# Substitutions in a minibinder against a DUF4390 domain-containing protein

The target is a DUF4390 domain-containing protein from Betaproteobacteria.

Target sequence: MLALFMQLTLFAPAARAASEGIQIRSAELKLVDEVYQLNAQLTITLGATLEEAVKKGIALNFITEFEFQRRRWYWFNEEIAKVTRNTRLTYNPLLRQYLLAAGSQQLSFDTLDDALAALGEISAWPVLDRRLLYRRYSYVASLSMRMDVSQLPKPLQINAISSRKWDLESAPFVWSMSP

Starting binder sequence: MYLEVTVDGEKTERAKIENNKARVEIEYDGVTIVVNLKLMPDYASLEVKLIDDGEVVDKRYLAGDPDDVEATLKFVYPKNGVEVTVKMEDSESN

Folding the sequences together gives this model.
Amino acid sequence: MLALFMQLTLFAPAARAASEGIQIRSAELKLVDEVYQLNAQLTITLGATLEEAVKKGIALNFITEFEFQRRRWYWFNEEIAKVTRNTRLTYNPLLRQYLLAAGSQQLSFDTLDDALAALGEISAWPVLDRRLLYRRYSYVASLSMRMDVSQLPKPLQINAISSRKWDLESAPFVWSMSP
Amino acid sequence: MYLEVTVDGEKTERAKIENNKARVEIEYDGVTIVVNLKLMPDYASLEVKLIDDGEVVDKRYLAGDPDDVEATLKFVYPKNGVEVTVKMEDSESN
């Protein structure tokens, strides 16, 4: 009977508990006035090593990179632009709050999970002017995020070379775009 | 705050950002690169022009965060191309 068949197809496997890493779930460009704004959702999970580092006052710096290429039929894609955003995560023990800073903006959170959720929410990031795009061409957009180990205190940079526990980098999230 | 422009990692010029604007002009490998920054309340606007023999041969428009712009552009001209990096810098970063 069709009802028994439906039972197994509706039992989607439960998502496993989050493993440490950075995963890009979605990314899209929205034209607002004359500027394309990036909206994206990422899942960012720190392992115990990085979580302890933040609680001990070590700043974690994240690099978010948007890359834009023009597609060619019989050739490699033309690299047009790469736009970068830097975000810093710290813990303030006096306030007992996690701080997430980018440029002149700073947000405070009571928990690490809330700070990481906010770090994983890219809203209205201006990355392209519409005048860069020509109607006759096809384009490829890419988003990635990584932790910048070069900004760690130097003793910890040595640990980062020898241990993957300090190695947070997303796979690139790639999509096609036409004006 | 300064607008810093670097070409192929070899030549760097800086201009102070005043009145939400800055302009950097660099001559490199027979072409002139002109970068104009305009800071808007919600975004930074970048215009990058490549000029050869007095004529604009390529022009790119980018956007970025109004208080922290970092971008790299690749031009296929002149023959081997040039890579232009644009960054907002604190005065002490130099």
């Amino acid at each position: 009977m069709l009802a028994l068949f439906m039972q197994l197809t509706l039992f989607a496997p439960a998502a496993r508990a989050a493993s440490e890493g950075i995963q890009i779930r979605s990314a899209e460009l929205k034209l607002v006035d004359e500027v394309y704004q990036l909206n994206a959702q990422l899942t960012i999970t720190l392992g115990a090593t990085l979580e302890e580092a933040v609680k001990k006052g070590i700043a974690l710096n994240f690099i978010t990179e948007f890359e834009f290429q023009r597609r060619r039929w019989y050739w490699f894609n033309e690299e047009i632009a790469k736009v970068t955003r830097n975000t810093r995560l710290t813990y303030n023990p006096l306030l007992r709050q996690y701080l997430l800073a980018a440029g002149s903006q700073q947000l405070s959170f009571d928990t690490l999970d809330d700070a990481l959720a906010a770090l994983g929410e890219i809203s209205a990031w201006p990355v392209l002017d519409r005048r860069l795009l020509y109607r006759r061409y096809s384009y490829v957009a890419s988003l990635s995020m990584r932790m910048d180990v070069s900004q760690l205190p130097k003793p910890l940079q040595i640990n980062a070379i020898s241990s993957r526990k300090w190695d947070l980098e997303s796979a690139p999230f790639v999509w096609s775009m036409s004006p | 705050m300064y607008l810093e422009v670097t070409v192929d990692g070899e030549k760097t010029e800086r201009a102070k950002i005043e009145n939400n604007k800055a302009r950097v002009e660099i001559e490199y490998d027979g072409v002139t690169i002109v970068v104009n920054l305009k800071l808007m309340p919600d975004y930074a606007s970048l215009e990058v022009k490549l000029i050869d023999d007095g004529e604009v041969v390529d022009k790119r428009y980018l956007a970025g965060d109004p208080d922290d712009v970092e971008a790299t552009l690749k031009f296929v001209y002149p023959k081997n191309g040039v890579e232009v990096t644009v960054k907002m810098e604190d005065s002490e970063s130099n």

Every structure and every effect described here is a computed prediction, with nothing measured.

## 1. Y43->G

The binder's Y43 sits in a loop and rests against target V35 and P126. Is it correct to say that the Y43->G candidate outperforms the starting design in predicted binding?

Result: Incorrect; it underperforms by a wide margin, and the start remains the best design so far. The candidate cannot be placed reliably on the target. Glycine has no side chain, so the likely cost is the ring that covers these two nonpolar residues, perhaps along with some loop rigidity.

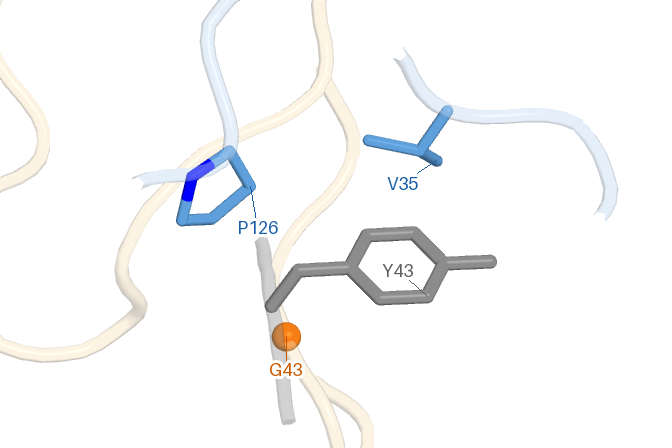
Y43->G beside target V35 and P126, with the old side chain in gray, the new residue in orange and the target in blue. The close-ups each come from a single predicted structure, whose polar contacts are dashed; the text counts only contacts that most of the models share.

## 2. K59->E and V76->P

The binder's K59, in strand 6, has no lasting target contact, while its loop residue V76 grazes target E78. True or false: K59->E with V76->P strengthens predicted binding?

Result: True, modelled binding improves, and both substitutions are carried forward. Neither position gains a contact, but binder Y61 and A63 form new backbone hydrogen bonds with target D129 and V127, respectively. A stiffer loop or the charge reversal may help strand 6 settle into place; their effects cannot be separated.

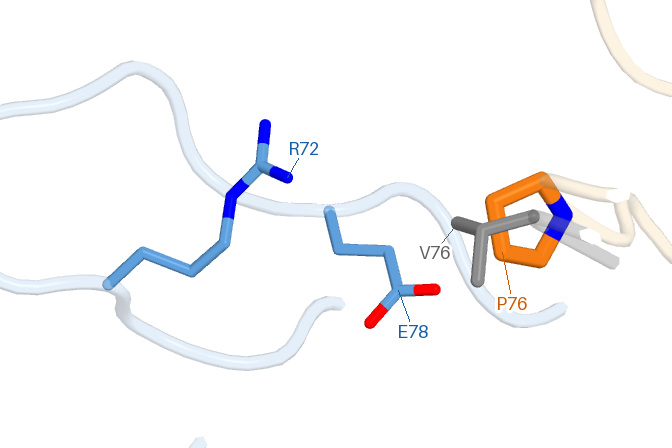
V76->P with target R72 and E78.

## 3. L62->Y and A63->D

In binder strand 6, L62 touches target A81, and A63 nestles against target P126, V127 and L128, bonding to the V127 backbone. Does L62->Y with A63->D reduce the binder's predicted hold?

Result: Yes, the expected hold is greatly reduced, and both are dropped. No dependable bound arrangement emerges. Aspartate probably puts a charge in a tight nonpolar site, though the bulkier tyrosine could also be responsible.

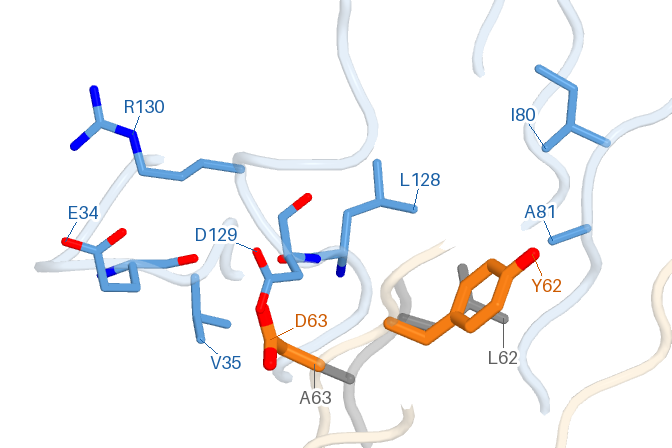
L62->Y and A63->D among target residues including V35, A81 and L128.

## 4. D68->S

The binder's loop residue D68 lies against target G103. Is it correct to say that D68->S outperforms the best design so far in predicted binding?

Result: Correct; it comes out ahead, and S68 is kept. Serine only brushes G103, so added contact does not explain the gain. A small neutral side chain may be easier to accommodate here than a carboxylate, which prefers to stay surrounded by water.

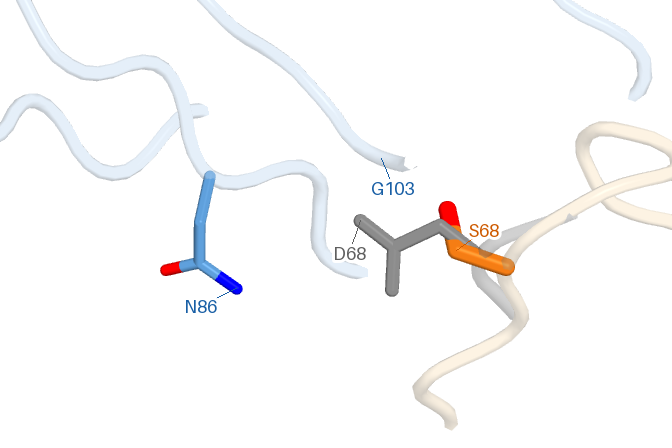
D68->S with target N86 and G103.

## 5. G64->I and A71->M

Binder G64, in strand 6, shares a backbone hydrogen bond with target P126, and binder A71, in strand 7, meets target V83. True or false: G64->I with A71->M strengthens predicted binding?

Result: False; computed binding gets much weaker, and neither is kept. I64 loses the hydrogen bond and only skims P126, while M71 makes slight contact with target K82 and V83. Nearby hydrogen bonds also rearrange. The larger side chains plausibly hold the strands away from the target.

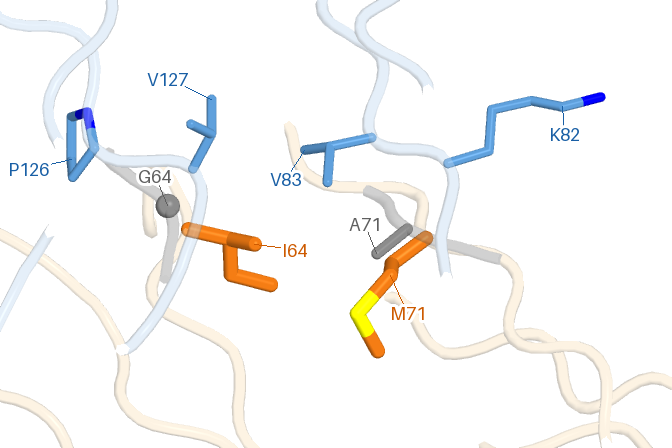
G64->I and A71->M with target K82, V83, P126 and V127.

## 6. A63->W and T72->Y

Binder A63 now fits among target V35, P126, V127 and L128. In strand 7, binder T72 pairs its backbone with target K82. Does A63->W with T72->Y loosen the predicted hold?

Result: Yes, the modelled hold weakens sharply, and the best design so far stands. The binder's placement becomes uncertain. Tryptophan probably overfills the space around the alanine, although a contribution from Y72 cannot be excluded.

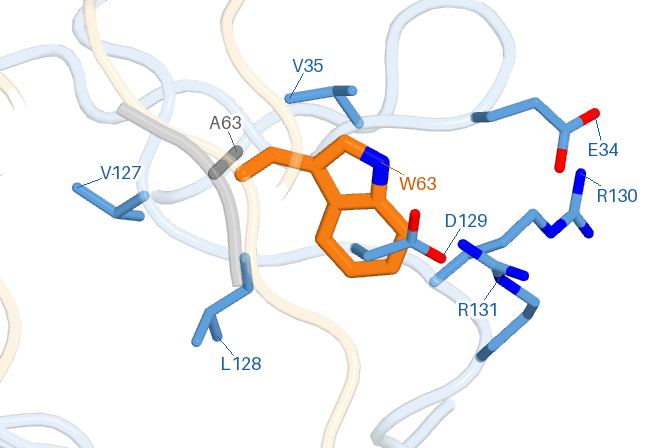
A63->W with target residues including V35, V127 and L128.

## 7. R60->G and A63->M

Binder R60, in strand 6, lies along target I80 and L132 and hydrogen-bonds to the I80 backbone. Binder A63 contacts target V35 and P126 through L128. Is it correct to say that R60->G with A63->M outperforms the best design so far in predicted binding?

Result: Incorrect; it falls far behind, yields no convincing complex and is set aside. Glycine removes the arginine's packing surface and tends to destabilize strands, while methionine may crowd position 63. Either could account for the loss.

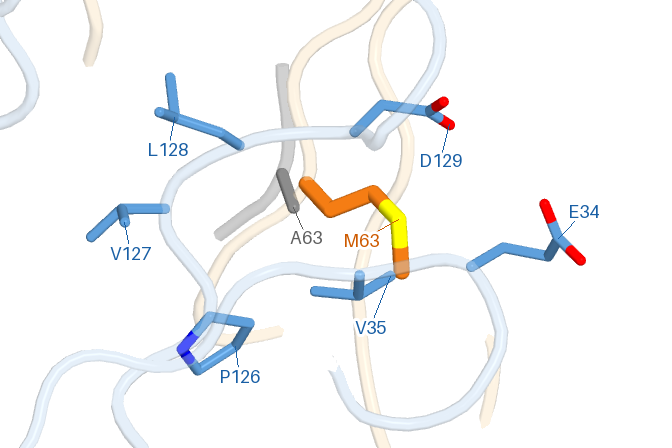
A63->M with target residues including V35, P126 and L128.

## 8. R60->K and A71->E

Binder R60 touches target I80 and L132, and binder A71 touches target V83. True or false: R60->K with A71->E strengthens predicted binding?

Result: False; expected binding is far weaker, and both are discarded. The prediction offers no trustworthy binding position. Lysine keeps the positive charge but lacks arginine's flat, hydrogen-bonding tip, and glutamate brings a charge toward a nonpolar valine. Both are plausible causes.

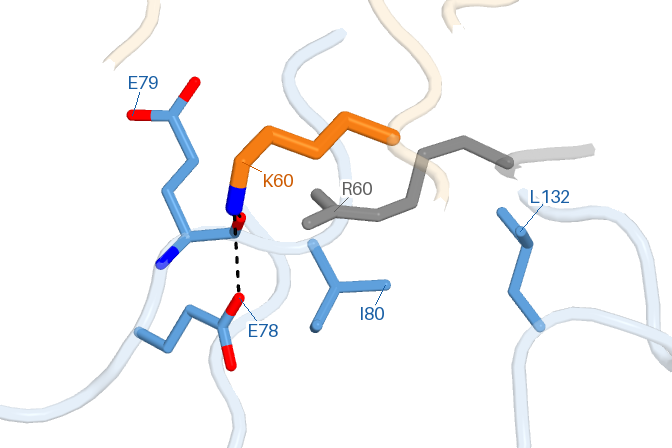
R60->K with target E78, E79, I80 and L132.

## 9. L62->F

The binder's L62 leans on target A81 from strand 6. Does L62->F reduce how well the binder is predicted to hold on?

Result: Yes, the computed hold is much reduced, so leucine stays. Phenylalanine reaches target L132 as well as A81, but binder R60 loses its contacts with target I80, and binder Y61 loses its backbone bond to target D129. The ring seems to make room for itself at its neighbors' expense.

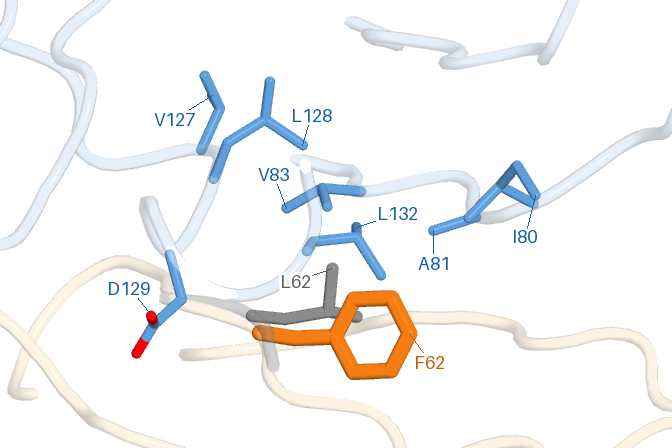
L62->F with target residues including I80, A81, D129 and L132.

## 10. A63->L

Binder A63 sits against target V35 and P126 through L128, its backbone paired with V127. Is it correct to say that A63->L outperforms the best design so far in predicted binding?

Result: Incorrect; it does far worse, with no reliable docking, and alanine is retained. Here position 63 changes alone. Since leucine is also nonpolar, size is the likely problem: the backbones may be able to pair only when this side chain is very small.

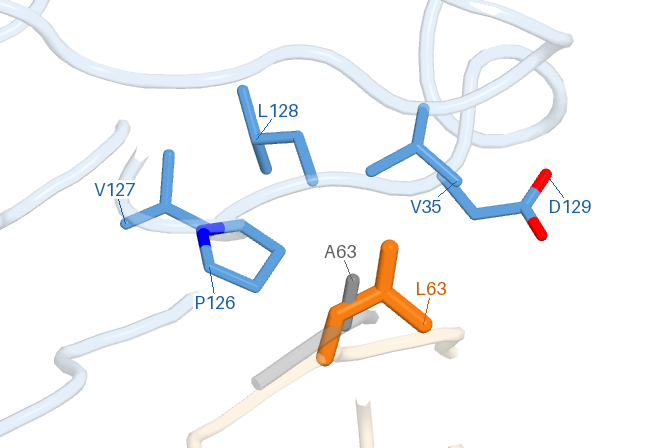
A63->L with target V35 and P126 through D129.

## 11. D65->Q and A71->V

The binder's loop residue D65 forms a salt bridge with target R85, while binder A71 meets target V83. True or false: D65->Q with A71->V strengthens predicted binding?

Result: False; modelled binding drops steeply, and neither is carried forward. V71 still touches V83, but neutral Q65 gives up the salt bridge and rests on target W125. The lost charge pair is a reasonable explanation, though valine's extra bulk may also matter.

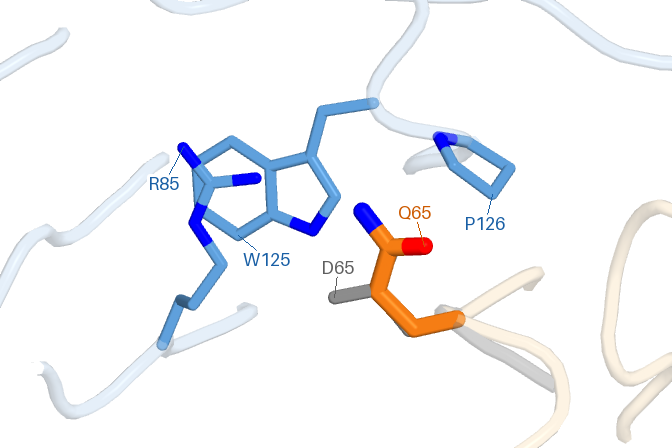
D65->Q with target R85, W125 and P126.

## 12. T6->V and Y61->L

Binder T6, in strand 1, makes no regular target contact. Binder Y61, in strand 6, bonds to the backbone of target D129 and lies across D129, R131 and L132. Does T6->V with Y61->L reduce the predicted hold?

Result: No, the expected hold is about the same, and the best design so far is unchanged. V6 stays out of the interface. L61 loses R131 but keeps the backbone bond and the other contacts, while binder E59 replaces R60 against target L132. An aromatic ring appears unnecessary here.

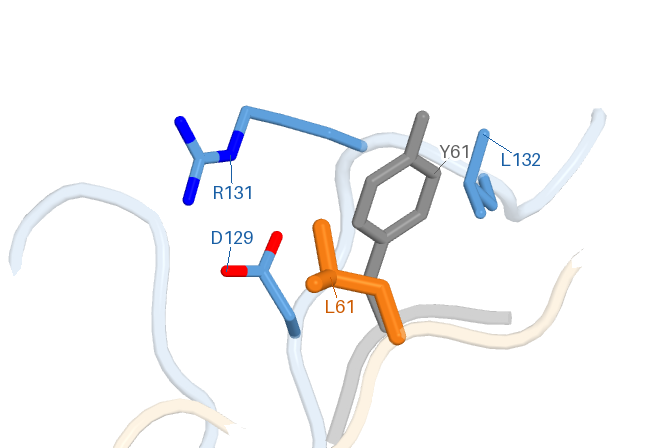
Y61->L with target D129, R131 and L132.

## 13. A63->W and T72->W

Binder A63 is tucked against target V35 and P126 through L128, and binder T72 bonds to the backbone of target K82. Is it correct to say that A63->W with T72->W outperforms the best design so far in predicted binding?

Result: Incorrect; it trails badly, lacks a well-defined binding position and is dropped. Crowding at position 63 would fit every replacement tried there. We learn little about position 72, which changes only alongside it.

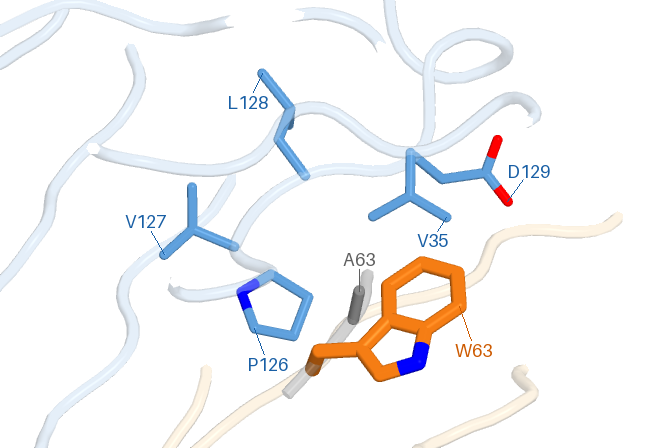
A63->W with target V35 and P126 through D129.

## 14. M40->G and L73->V

The binder's loop residue M40 has no persistent target contact, and its L73, in strand 7, lightly touches target I80 and A81. True or false: M40->G with L73->V strengthens predicted binding?

Result: True, computed binding improves, and both join the best design so far. Contacts at the two positions are unchanged, and binder R60 loses its hydrogen bond to target I80, so the contacts do not explain the gain. Valine's preference for strands or glycine's freedom in a loop might suit the binder's own fold.

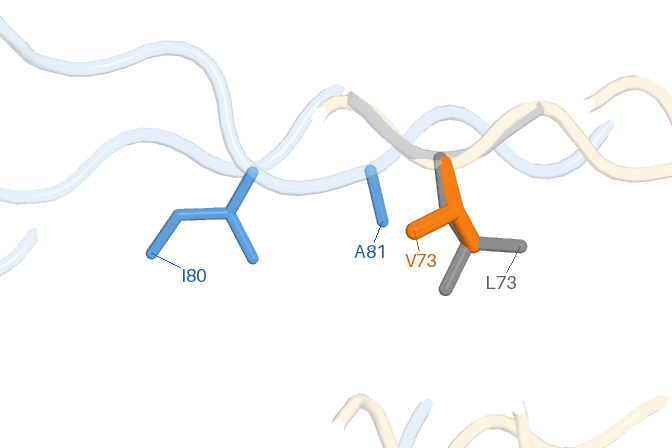
L73->V with target I80 and A81.

## 15. E70->F

Binder E70, in strand 7, rests on target T84, pairs with its backbone and hydrogen-bonds to target N86. Does E70->F weaken the predicted hold?

Result: No, the modelled hold is essentially unaffected, and E70 stays. Phenylalanine preserves both interactions with T84 but loses the bond to N86, and binder A71 slips off target V83. This suggests that backbone pairing matters more than side-chain identity at position 70.

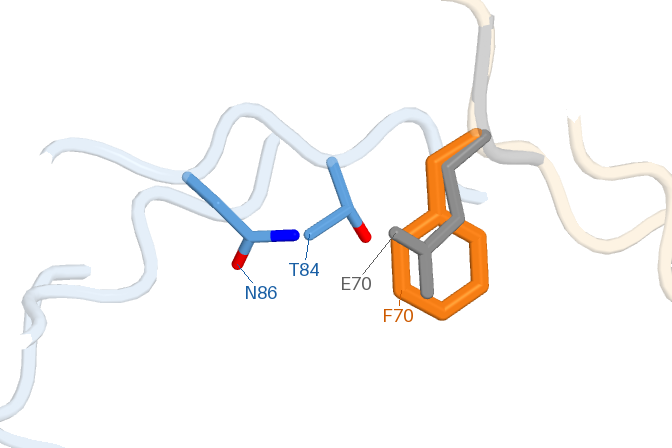
E70->F with target T84 and N86.

## 16. K21->E and Y61->G

Binder K21, in strand 3, has no consistent target contact, while binder Y61 covers target D129, R131 and L132. Is it correct to say that K21->E with Y61->G outperforms the best design so far in predicted binding?

Result: Incorrect; it underperforms, and neither is kept. E21 gains no contact. G61 retains only the backbone bond to D129, and although binder L62 gains target V83, binder R60 and A63 both lose packing. Given that leucine is tolerated, position 61 probably needs a substantial side chain, though K21->E may share the blame.

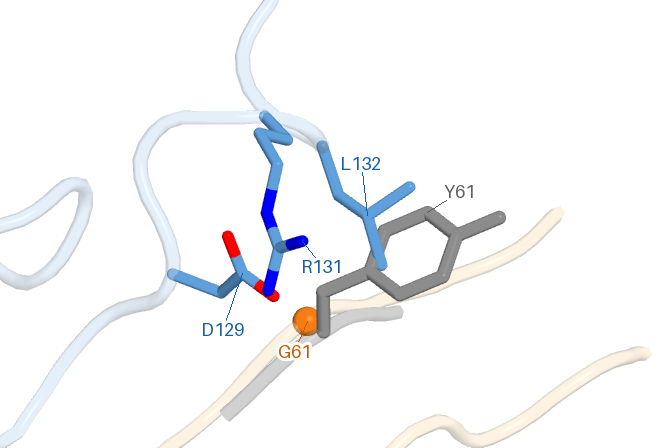
Y61->G with target D129, R131 and L132.

## What this target wants

The best design overall carries M40->G, K59->E, D68->S, L73->V and V76->P. It has a confidently modelled interface and is predicted to bind far better than the start.

Final binder sequence: MYLEVTVDGEKTERAKIENNKARVEIEYDGVTIVVNLKLGPDYASLEVKLIDDGEVVDERYLAGDPDSVEATVKFPYPKNGVEVTVKMEDSESN

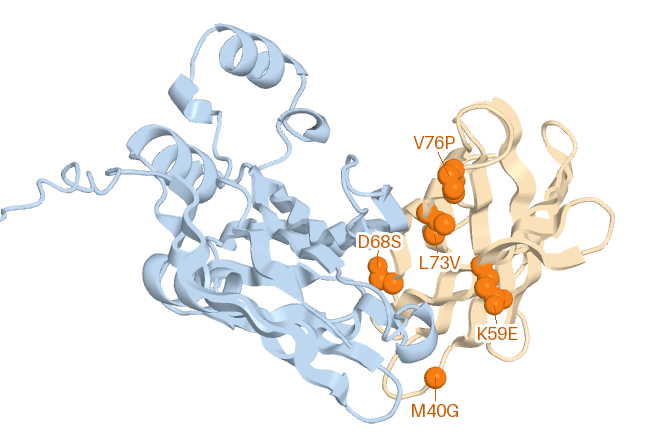
The whole final complex, with the target in pale blue, the binder in pale orange and the side chains that differ from the start as orange spheres.

The predictions favor a binder that pairs two strands with the target's backbone. In strand 6, Y61 and A63 bond to target D129 and V127. In strand 7, E70, T72 and K74 bond to target T84, K82 and I80. Complementary charges flank this pairing, with binder R60, D65 and K74 meeting target E78, R85 and E79, respectively, although no candidate isolates those salt bridges.

The clearest predicted preferences are for alanine over leucine at binder position 63, leucine over phenylalanine at 62, and tyrosine over glycine at 43, where the ring covers target V35 and P126. Position 61 accepts tyrosine or leucine, and 70 accepts glutamate or phenylalanine. Small residues at 64 and 71 and arginine at 60 look safest, on the evidence of paired substitutions only.

The predictions argue against adding bulk where the backbones approach, bringing charge into nonpolar contacts, or stripping packing side chains down to glycine. They favor leaving this close-fitting center intact and adjusting positions at its edge or beyond, as with serine at 68.